# Substitutions in a minibinder against a Filifactor alocis methyltransferase

The target was the methylated-DNA--protein-cysteine methyltransferase of Filifactor alocis, from a family of enzymes that repair alkylated DNA. The site was a largely helical surface with adjoining loops, and the binder was an 85-residue helical miniprotein. All structures and binding outcomes here were computed, and none was measured.

Target sequence: MKYYQIYTFDIIGTITAIATEDYITHLSFADRSSFFHPSSEKLEQRETALLKQLNRQLWEYVRKERTVFTVPFSAKGTPFQEKVWHQLCQIPYGCTETYKEIAVAIGNQQASRAVGMANNKNPISILIPCHRVIGSNGSPVGYAGGLDKKIQLLYLEGNNYVYR

Starting binder sequence: MKELMEVVTEEERKALYKTKRKLFKLYKQYVEAEDEGKSEKYIQSLLIQIDEVWDYLEDLFGKLQKKHFGEPRFSIYEFLGFKDE

The predicted pose of the binder on its target:
């Protein structure tokens, strides 16, 4: 059984969150809400204790009061995707890494584009910080939530990234 | 993205989506090969094919944006993540 709730925050806008009783499974911006599938799984709109905790932490994050999330989450994907997403979680708040650096870290420096495709499939935005991955030239490319969202998240975290 | 998809011709749209499907099929094969521990040579051949299709898609996508907008507006990643209605 999965539950969902929709929250609206200053700066980053409207977010849909989906969770089981035990962990967050999806977190996406409204303009990229393609993961909202009530017909594929039993899904009920209900603010559980976990979703309430997530909401509090997201407000703290938006207000620059939180740099690390402690809500439990689980992203399901292929083993390759999960390896990439795990590596994304190692990028500290306020830091960035390139797609190539992630590819090297997972053991295949030739797989930068496959890493980019896995990064683009991240089901749990913000908690799995795919916005912290940038191109080799330092450009904030390749974000499923849209380029403006990526820039907003990087700016919130203290990266004065203004390049297009 | 929707703005670009609204102005491309039917032929241009078909070319974009045909190439995107080919790229995702290769990506899926690569992921399966990694997970199954296939030979290094086979895995590398898939990465080379992904690079070739990616370069083609990036060139096609860039040319279409120049044709219809006069300038690049979206990254290839925005197209790869775009869901058509």
């Amino acid at each position: 059984m999965k539950y969902y709730q929709i929250y609206t925050f200053d700066i980053i806008g409207t977010i849909t969150a989906i969770a089981t009783e035990d962990y967050i499974t999806h977190l996406s911006f409204a303009d990229r809400s393609s993961f909202f599938h009530p017909s594929s799984e039993k899904l009920e709109q209900r603010e559980t204790a976990l979703l309430k905790q997530l909401n509090r932490q997201l407000w703290e994050y938006v207000r620059k009061e939180r740099t690390v999330f402690t809500v439990p989450f689980s992203a399901k994907g292929t083993p390759f995707q999960e390896k990439v997403w795990h590596q994304l979680c190692q990028i500290p708040y306020g830091c960035t890494e390139t797609y190539k650096e992630i590819a090297v870290a997972i053991g295949n420096q030739q797989a930068s584009r496959a890493v980019g495709m896995a990064n683009n499939k991240n089901p749990i935005s913000i908690l799995i910080p795919c916005h912290r991955v940038i191109g080799s030239n330092g450009s904030p490319v390749g974000y499923a939530g849209g380029l403006d969202k990526k820039i907003q998240l990087l700016y919130l975290e203290g990266n004065n990234y203004v390049y297009r | 993205m929707k703005e670009l998809m609204e102005v491309v011709t039917e032929e241009e749209r078909k070319a974009l989506y045909k190439t995107k499907r080919k790229l995702f099929k290769l990506y899926k094969q690569y992921v399966e090969a990694e997970d199954e521990g296939k030979s290094e040579k086979y895995i590398q051949s898939l990465l080379i094919q992904i690079d070739e299709v990616w370069d083609y898609l990036e060139d096609l996508f860039g040319k279409l944006q120049k044709k219809h907008f006069g300038e690049p507006r979206f990254s290839i990643y925005e197209f790869l993540g775009f869901k058509d209605e």

On the target, F80, A114 and M117 formed a nonpolar patch, with T78, P79 and Q81 on one flank and Q110, A111 and R113 on another. In the starting model, binder helix 2 covered the patch, helix 3 ran past the target's R113, and Y77 of helix 4 rested on the target's Y99 and G116. Each mutant was made from, and compared with, the working design, meaning the best one up to that point.

## D35W

Under D35W, predicted affinity for the target went down. The binder's D35, in helix 2, had lain against the target's P79, and the mutant could not be placed on the target with confidence. Tryptophan can stack well on proline, but here it may have been too bulky for the edge of the interface. The starting sequence remained the working design.

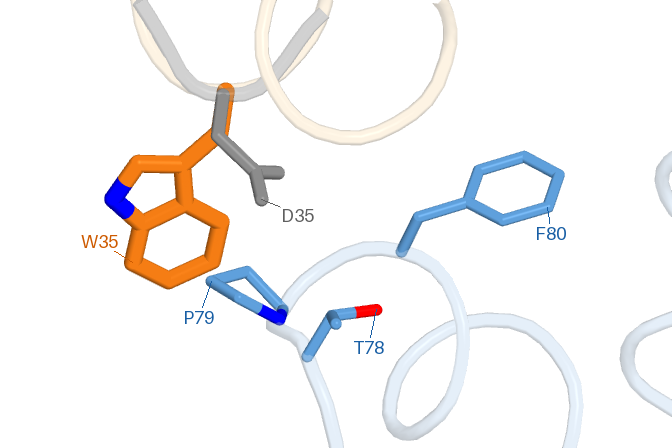
D35W laid onto the earlier design's pose, with the old side chain in gray, the new one in orange, and target residues T78, P79 and F80 in blue. Throughout, dashed lines are the polar contacts of just the one model drawn; the text counts only contacts that most of the models share.

## V31M, Q44N and W54F

Computed against the working design, the combination of V31M, Q44N and W54F was positive for binding. In helix 2, methionine kept valine's contacts with the target's T78 and F80 and reached on to Q81, as suits a longer, flexible side chain. In helix 3, the shorter N44 only grazed the target's Q110, where glutamine had packed, while F54 sat on the target's R113 and M117 as tryptophan had.

The binder's D51 lost its salt bridge and backbone hydrogen bond to the target's R113, and the binder's E58 formed a salt bridge with that arginine instead. No substitution could be credited individually, and all three were carried forward.

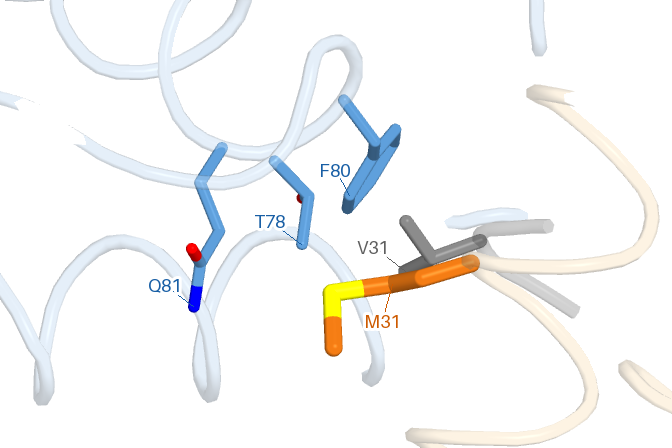
V31M with target residues T78, F80 and Q81.

## Y30L

When Y30L was introduced, the predicted verdict was a large impairment of binding. The tyrosine, in helix 2, had covered the target's F80 and A114, whereas leucine merely brushed A114. The binder's Y27, M31 and Y77 also lost their contacts with the target's F80, Q81 and Y99, respectively.

The binder's E34 gained packing on the target's F80 and a salt bridge to its K83, evidently too little to compensate. Leucine probably lacked the reach and flat face needed to cover this part of the patch, and it was dropped.

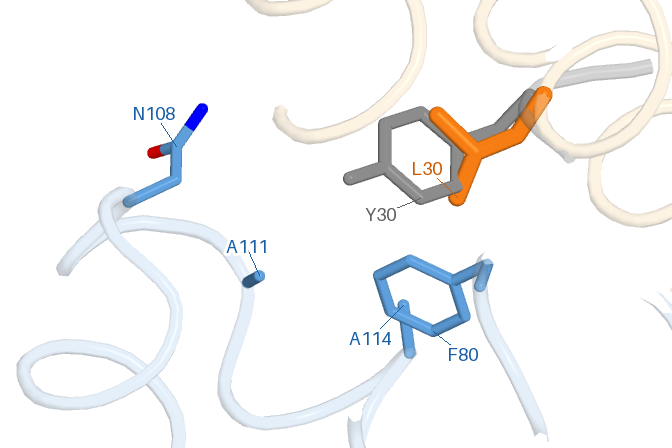
Y30L with target residues F80, N108, A111 and A114.

## F24K

The model suggested that F24K left affinity far lower than before. The binder's F24, in helix 2, had packed against the target's M117, and no reliable complex emerged with lysine. A likely reason was the exchange of a ring well suited to methionine for a charged group that is costly to bury. F24 stayed.

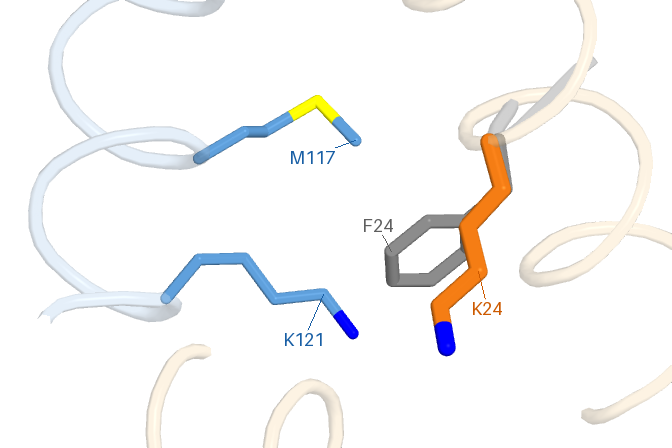
F24K laid onto the earlier design's pose, with target residues M117 and K121.

## Y27F

Predicted affinity improved after Y27F. In the working design, this helix 2 tyrosine had lain across the target's F80, A114 and M117 and hydrogen-bonded to the backbone of A118. Phenylalanine kept that packing and replaced the hydrogen bond with nonpolar contact to A118. Elsewhere, the binder's E78 came to rest on the target's G146, while the binder's Y77 left the target's Y99.

A buried hydroxyl has to give up its water, and this one's hydrogen bond may not have repaid the cost. The mutant became the working design.

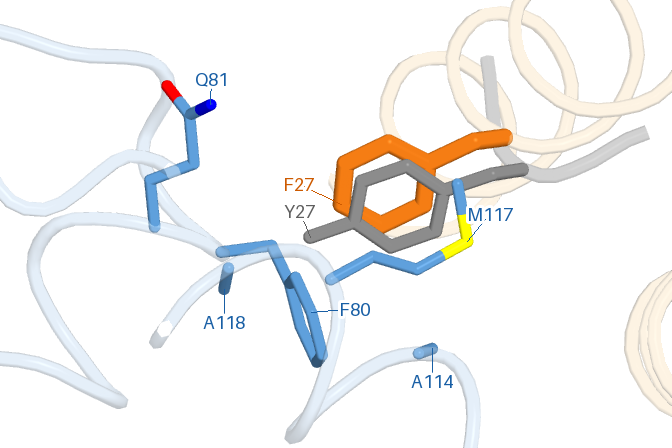
Y27F with target residues F80, Q81, A114, M117 and A118.

## F27L

With F27L, predicted affinity fell sharply. The binder's F27 had spanned the target's F80, A114, M117 and A118, and the leucine mutant had no dependable placement. Since both side chains are hydrophobic, the ring's size and shape probably mattered. F27 was retained.

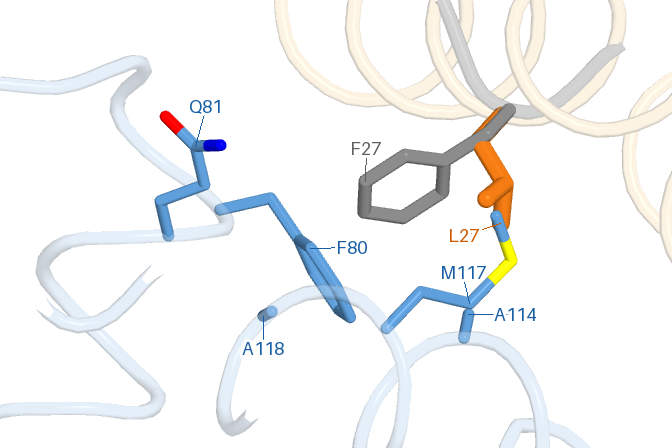
F27L laid onto the earlier design's pose, with target residues F80, Q81, A114, M117 and A118.

## F24Y, F27L and E78D

Set against the working design, F24Y, F27L and E78D together were computed to be strongly negative for binding. They added a hydroxyl beside the target's M117, removed the ring from the middle of the patch, and shortened the helix 4 side chain that had touched the target's G146. The resulting pose was too uncertain to interpret. F27L alone had already caused a large predicted loss, so little could be learned about the other two. None was kept.

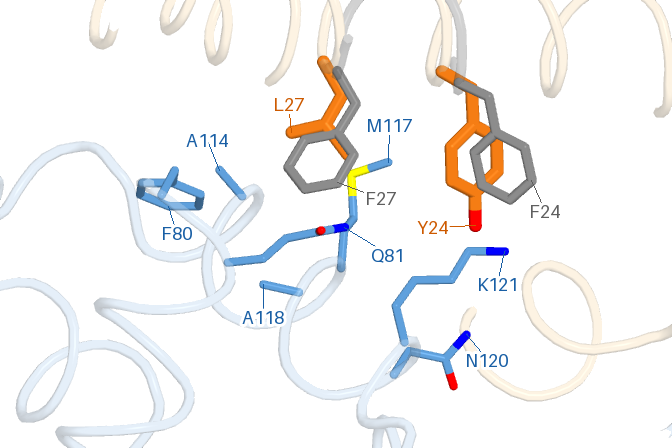
F27L and F24Y with target residues F80, Q81, A114, M117, A118, N120 and K121.

## F27M, M31N and G81T

Once F27M, M31N and G81T were introduced, the predicted verdict was severe impairment, and the complex could not be modelled with confidence. The binder's F27 and M31 had both rested on the target's F80, while G81, in helix 4, had only skimmed the target's S34 and N120. Losing a ring and putting a short polar amide next to it could have undermined the packing, although the threonine may also have contributed. The working design stood.

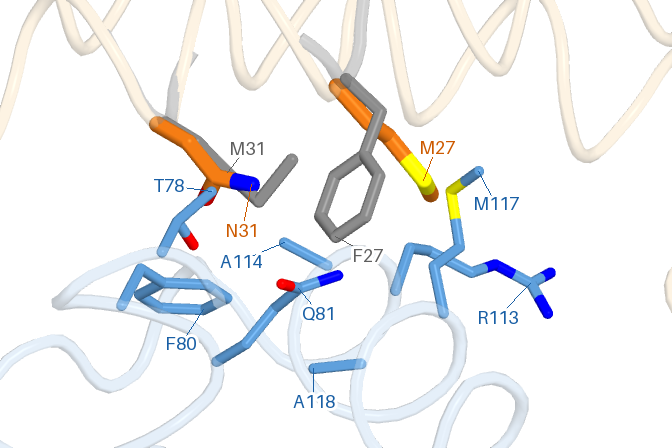
F27M and M31N laid onto the earlier design's pose, with target residues T78, F80, Q81, R113, A114, M117 and A118.

## Y30F

The model put affinity higher after Y30F. Phenylalanine covered the target's F80 and A114 just as tyrosine had. The binder's E34 gained a salt bridge to the target's K83, and the binder's Y77 returned to the target's Y99 and made a backbone hydrogen bond to N120.

Read alongside Y30L, this suggested that position 30 needed the ring and did better without the hydroxyl. The salt bridge had also appeared with leucine, so it could not by itself secure a gain. Y30F was carried forward.

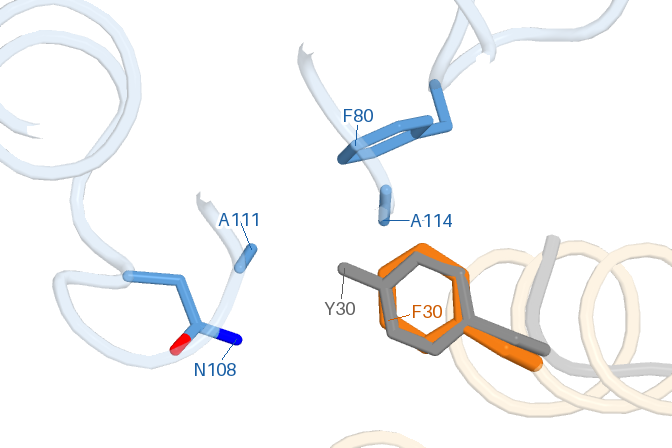
Y30F with target residues F80, N108, A111 and A114.

## K28E

Predicted affinity was essentially unchanged after K28E. Although position 28 belongs to binder helix 2, neither lysine nor glutamate made lasting contact with the target, which probably explained why reversing the charge mattered so little. The backbone hydrogen bond from the binder's Y77 to the target's N120 disappeared, and the substitution was not adopted.

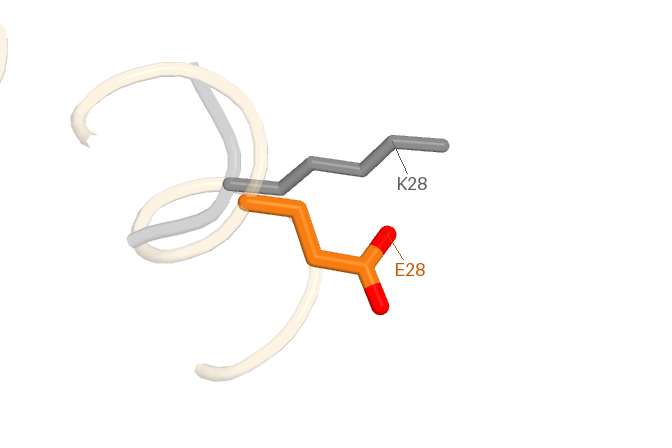
K28E, with no target residue close enough to be drawn.

## S75G

Under S75G, predicted affinity held about steady. The serine, in the binder loop before helix 4, had lightly touched the target's Y143, and glycine was just as tenuously in contact with V141 and G142. Neither seemed to contribute much packing. The bond between the binder's Y77 and the target's N120 was again absent, and S75 was kept.

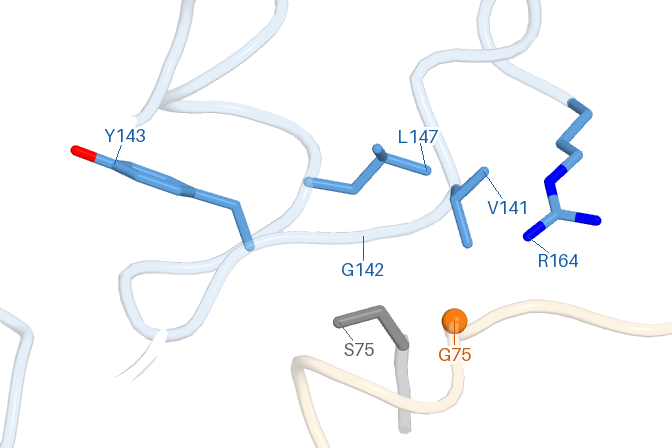
S75G with target residues V141, G142, Y143, L147 and R164.

## K2R

Compared with the working design, K2R was computed to be roughly flat for binding. It preserved the positive charge at a helix 1 position where neither side chain steadily engaged the target. The binder's Y77 lost its hydrogen bond to the target's N120 here too, suggesting that the bond was marginal. The working design did not change.

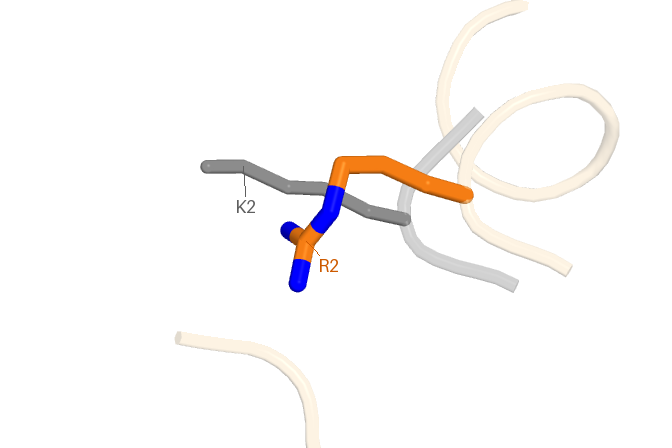
K2R, which has no target residue near enough to show.

## D51Y

For D51Y, the predicted verdict was a large impairment. By this stage the binder's D51, in helix 3, only grazed the target's Q110 and R113, yet tyrosine left no trustworthy pose. Such light contacts did not explain the size of the loss. The ring may have crowded the target, or the negative charge may have mattered near the arginine. D51 stayed.

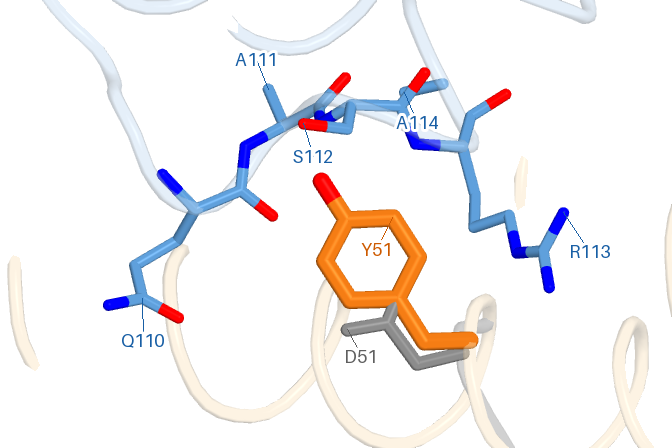
D51Y laid onto the earlier design's pose, with target residues Q110, A111, S112, R113 and A114.

## F27L with F30 present

The model suggested that F27L, now in the design carrying F30, again left affinity far lower. This time the contacts could be read: leucine held on to the target's A114 and M117 but no longer reached F80 or A118. The binder's F24, D35 and E78 lost their respective contacts with the target's M117, P79 and G146, while the binder's Y77 gained one with M117. The ring at position 27 thus appeared both to span the patch and to keep the rest of the binder seated, and it was retained.

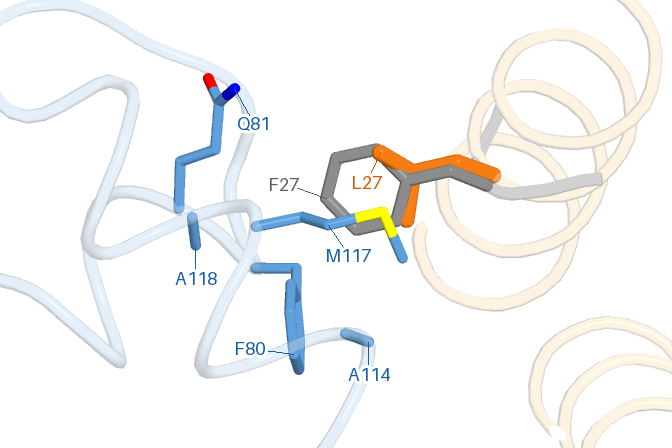
F27L with target residues F80, Q81, A114, M117 and A118.

## M31D

Predicted affinity was greatly reduced after M31D. The binder's methionine had lain along the target's T78, F80 and Q81, and aspartate gave no convincing complex. Valine had also packed here, so the likely problem was a short, charged side chain against the F80 ring. That reading also fitted the earlier mutant containing M31N. M31 was kept.

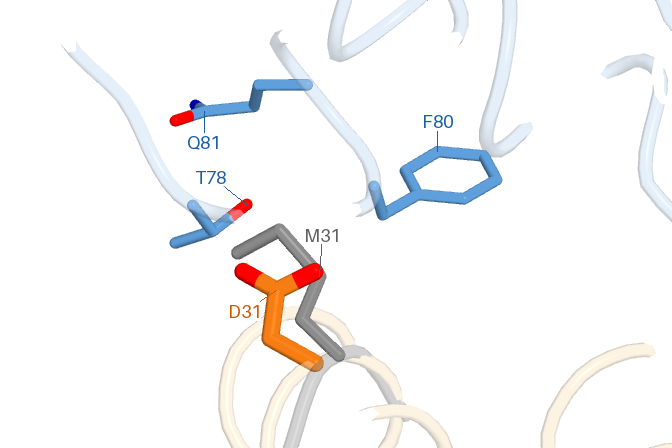
M31D laid onto the earlier design's pose, with target residues T78, F80 and Q81.

## F74L

With F74L, predicted affinity stayed about level. Neither side chain at this binder loop position contacted the target consistently, which may be why this ring could be spared. The binder's E78 gained a hydrogen bond to the backbone of the target's L147, while the binder's Y77 lost its bond to the target's N120. The substitution was not adopted.

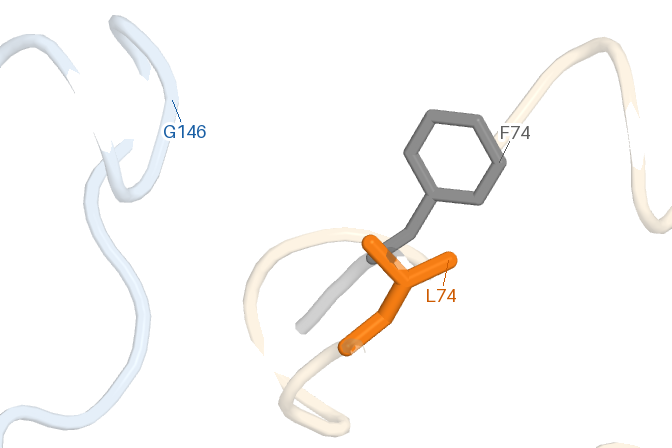
F74L with target residue G146.

## The resulting design

The best design overall was the one obtained with Y30F, which carried Y27F, Y30F, V31M, Q44N and W54F. Its interface was modelled with confidence, and its predicted binding was far better than that of the starting design.

Final binder sequence: MKELMEVVTEEERKALYKTKRKLFKLFKQFMEAEDEGKSEKYINSLLIQIDEVFDYLEDLFGKLQKKHFGEPRFSIYEFLGFKDE

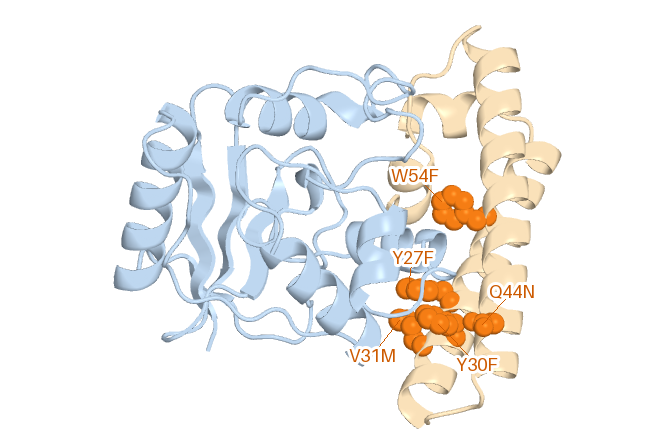
The whole final complex, with the target in pale blue, the binder in pale orange, and side chains that differ from the start as orange spheres.

## What this target wants from a binder

The predictions favored a nonpolar face on binder helix 2, covering the target's F80, A114, M117 and A118. The clearest preferences were at binder positions 27 and 30, where phenylalanine did better than tyrosine and leucine did far worse. Around them, the favored design placed L23 and F24 on the target's M117 and M31 along the target's T78, F80 and Q81.

In helix 3, the binder's L47 met the target's Q110 and A111, and F54 met R113 and M117. The binder's acidic D55 and E58 paired with the target's R113, and E34 of helix 2 with K83. In helix 4, Y77 lay on the target's Y99, G116 and N120, and E78 on G146. None of these binder positions was varied alone, so their preferences remained less certain.

The predictions argued against lysine at binder position 24, aspartate at 31, loss of the ring at 27 or 30, and bulky aromatics in place of D35 or D51. The substitutions tried at 2, 28, 74 and 75, where target contact was light or absent, made little predicted difference.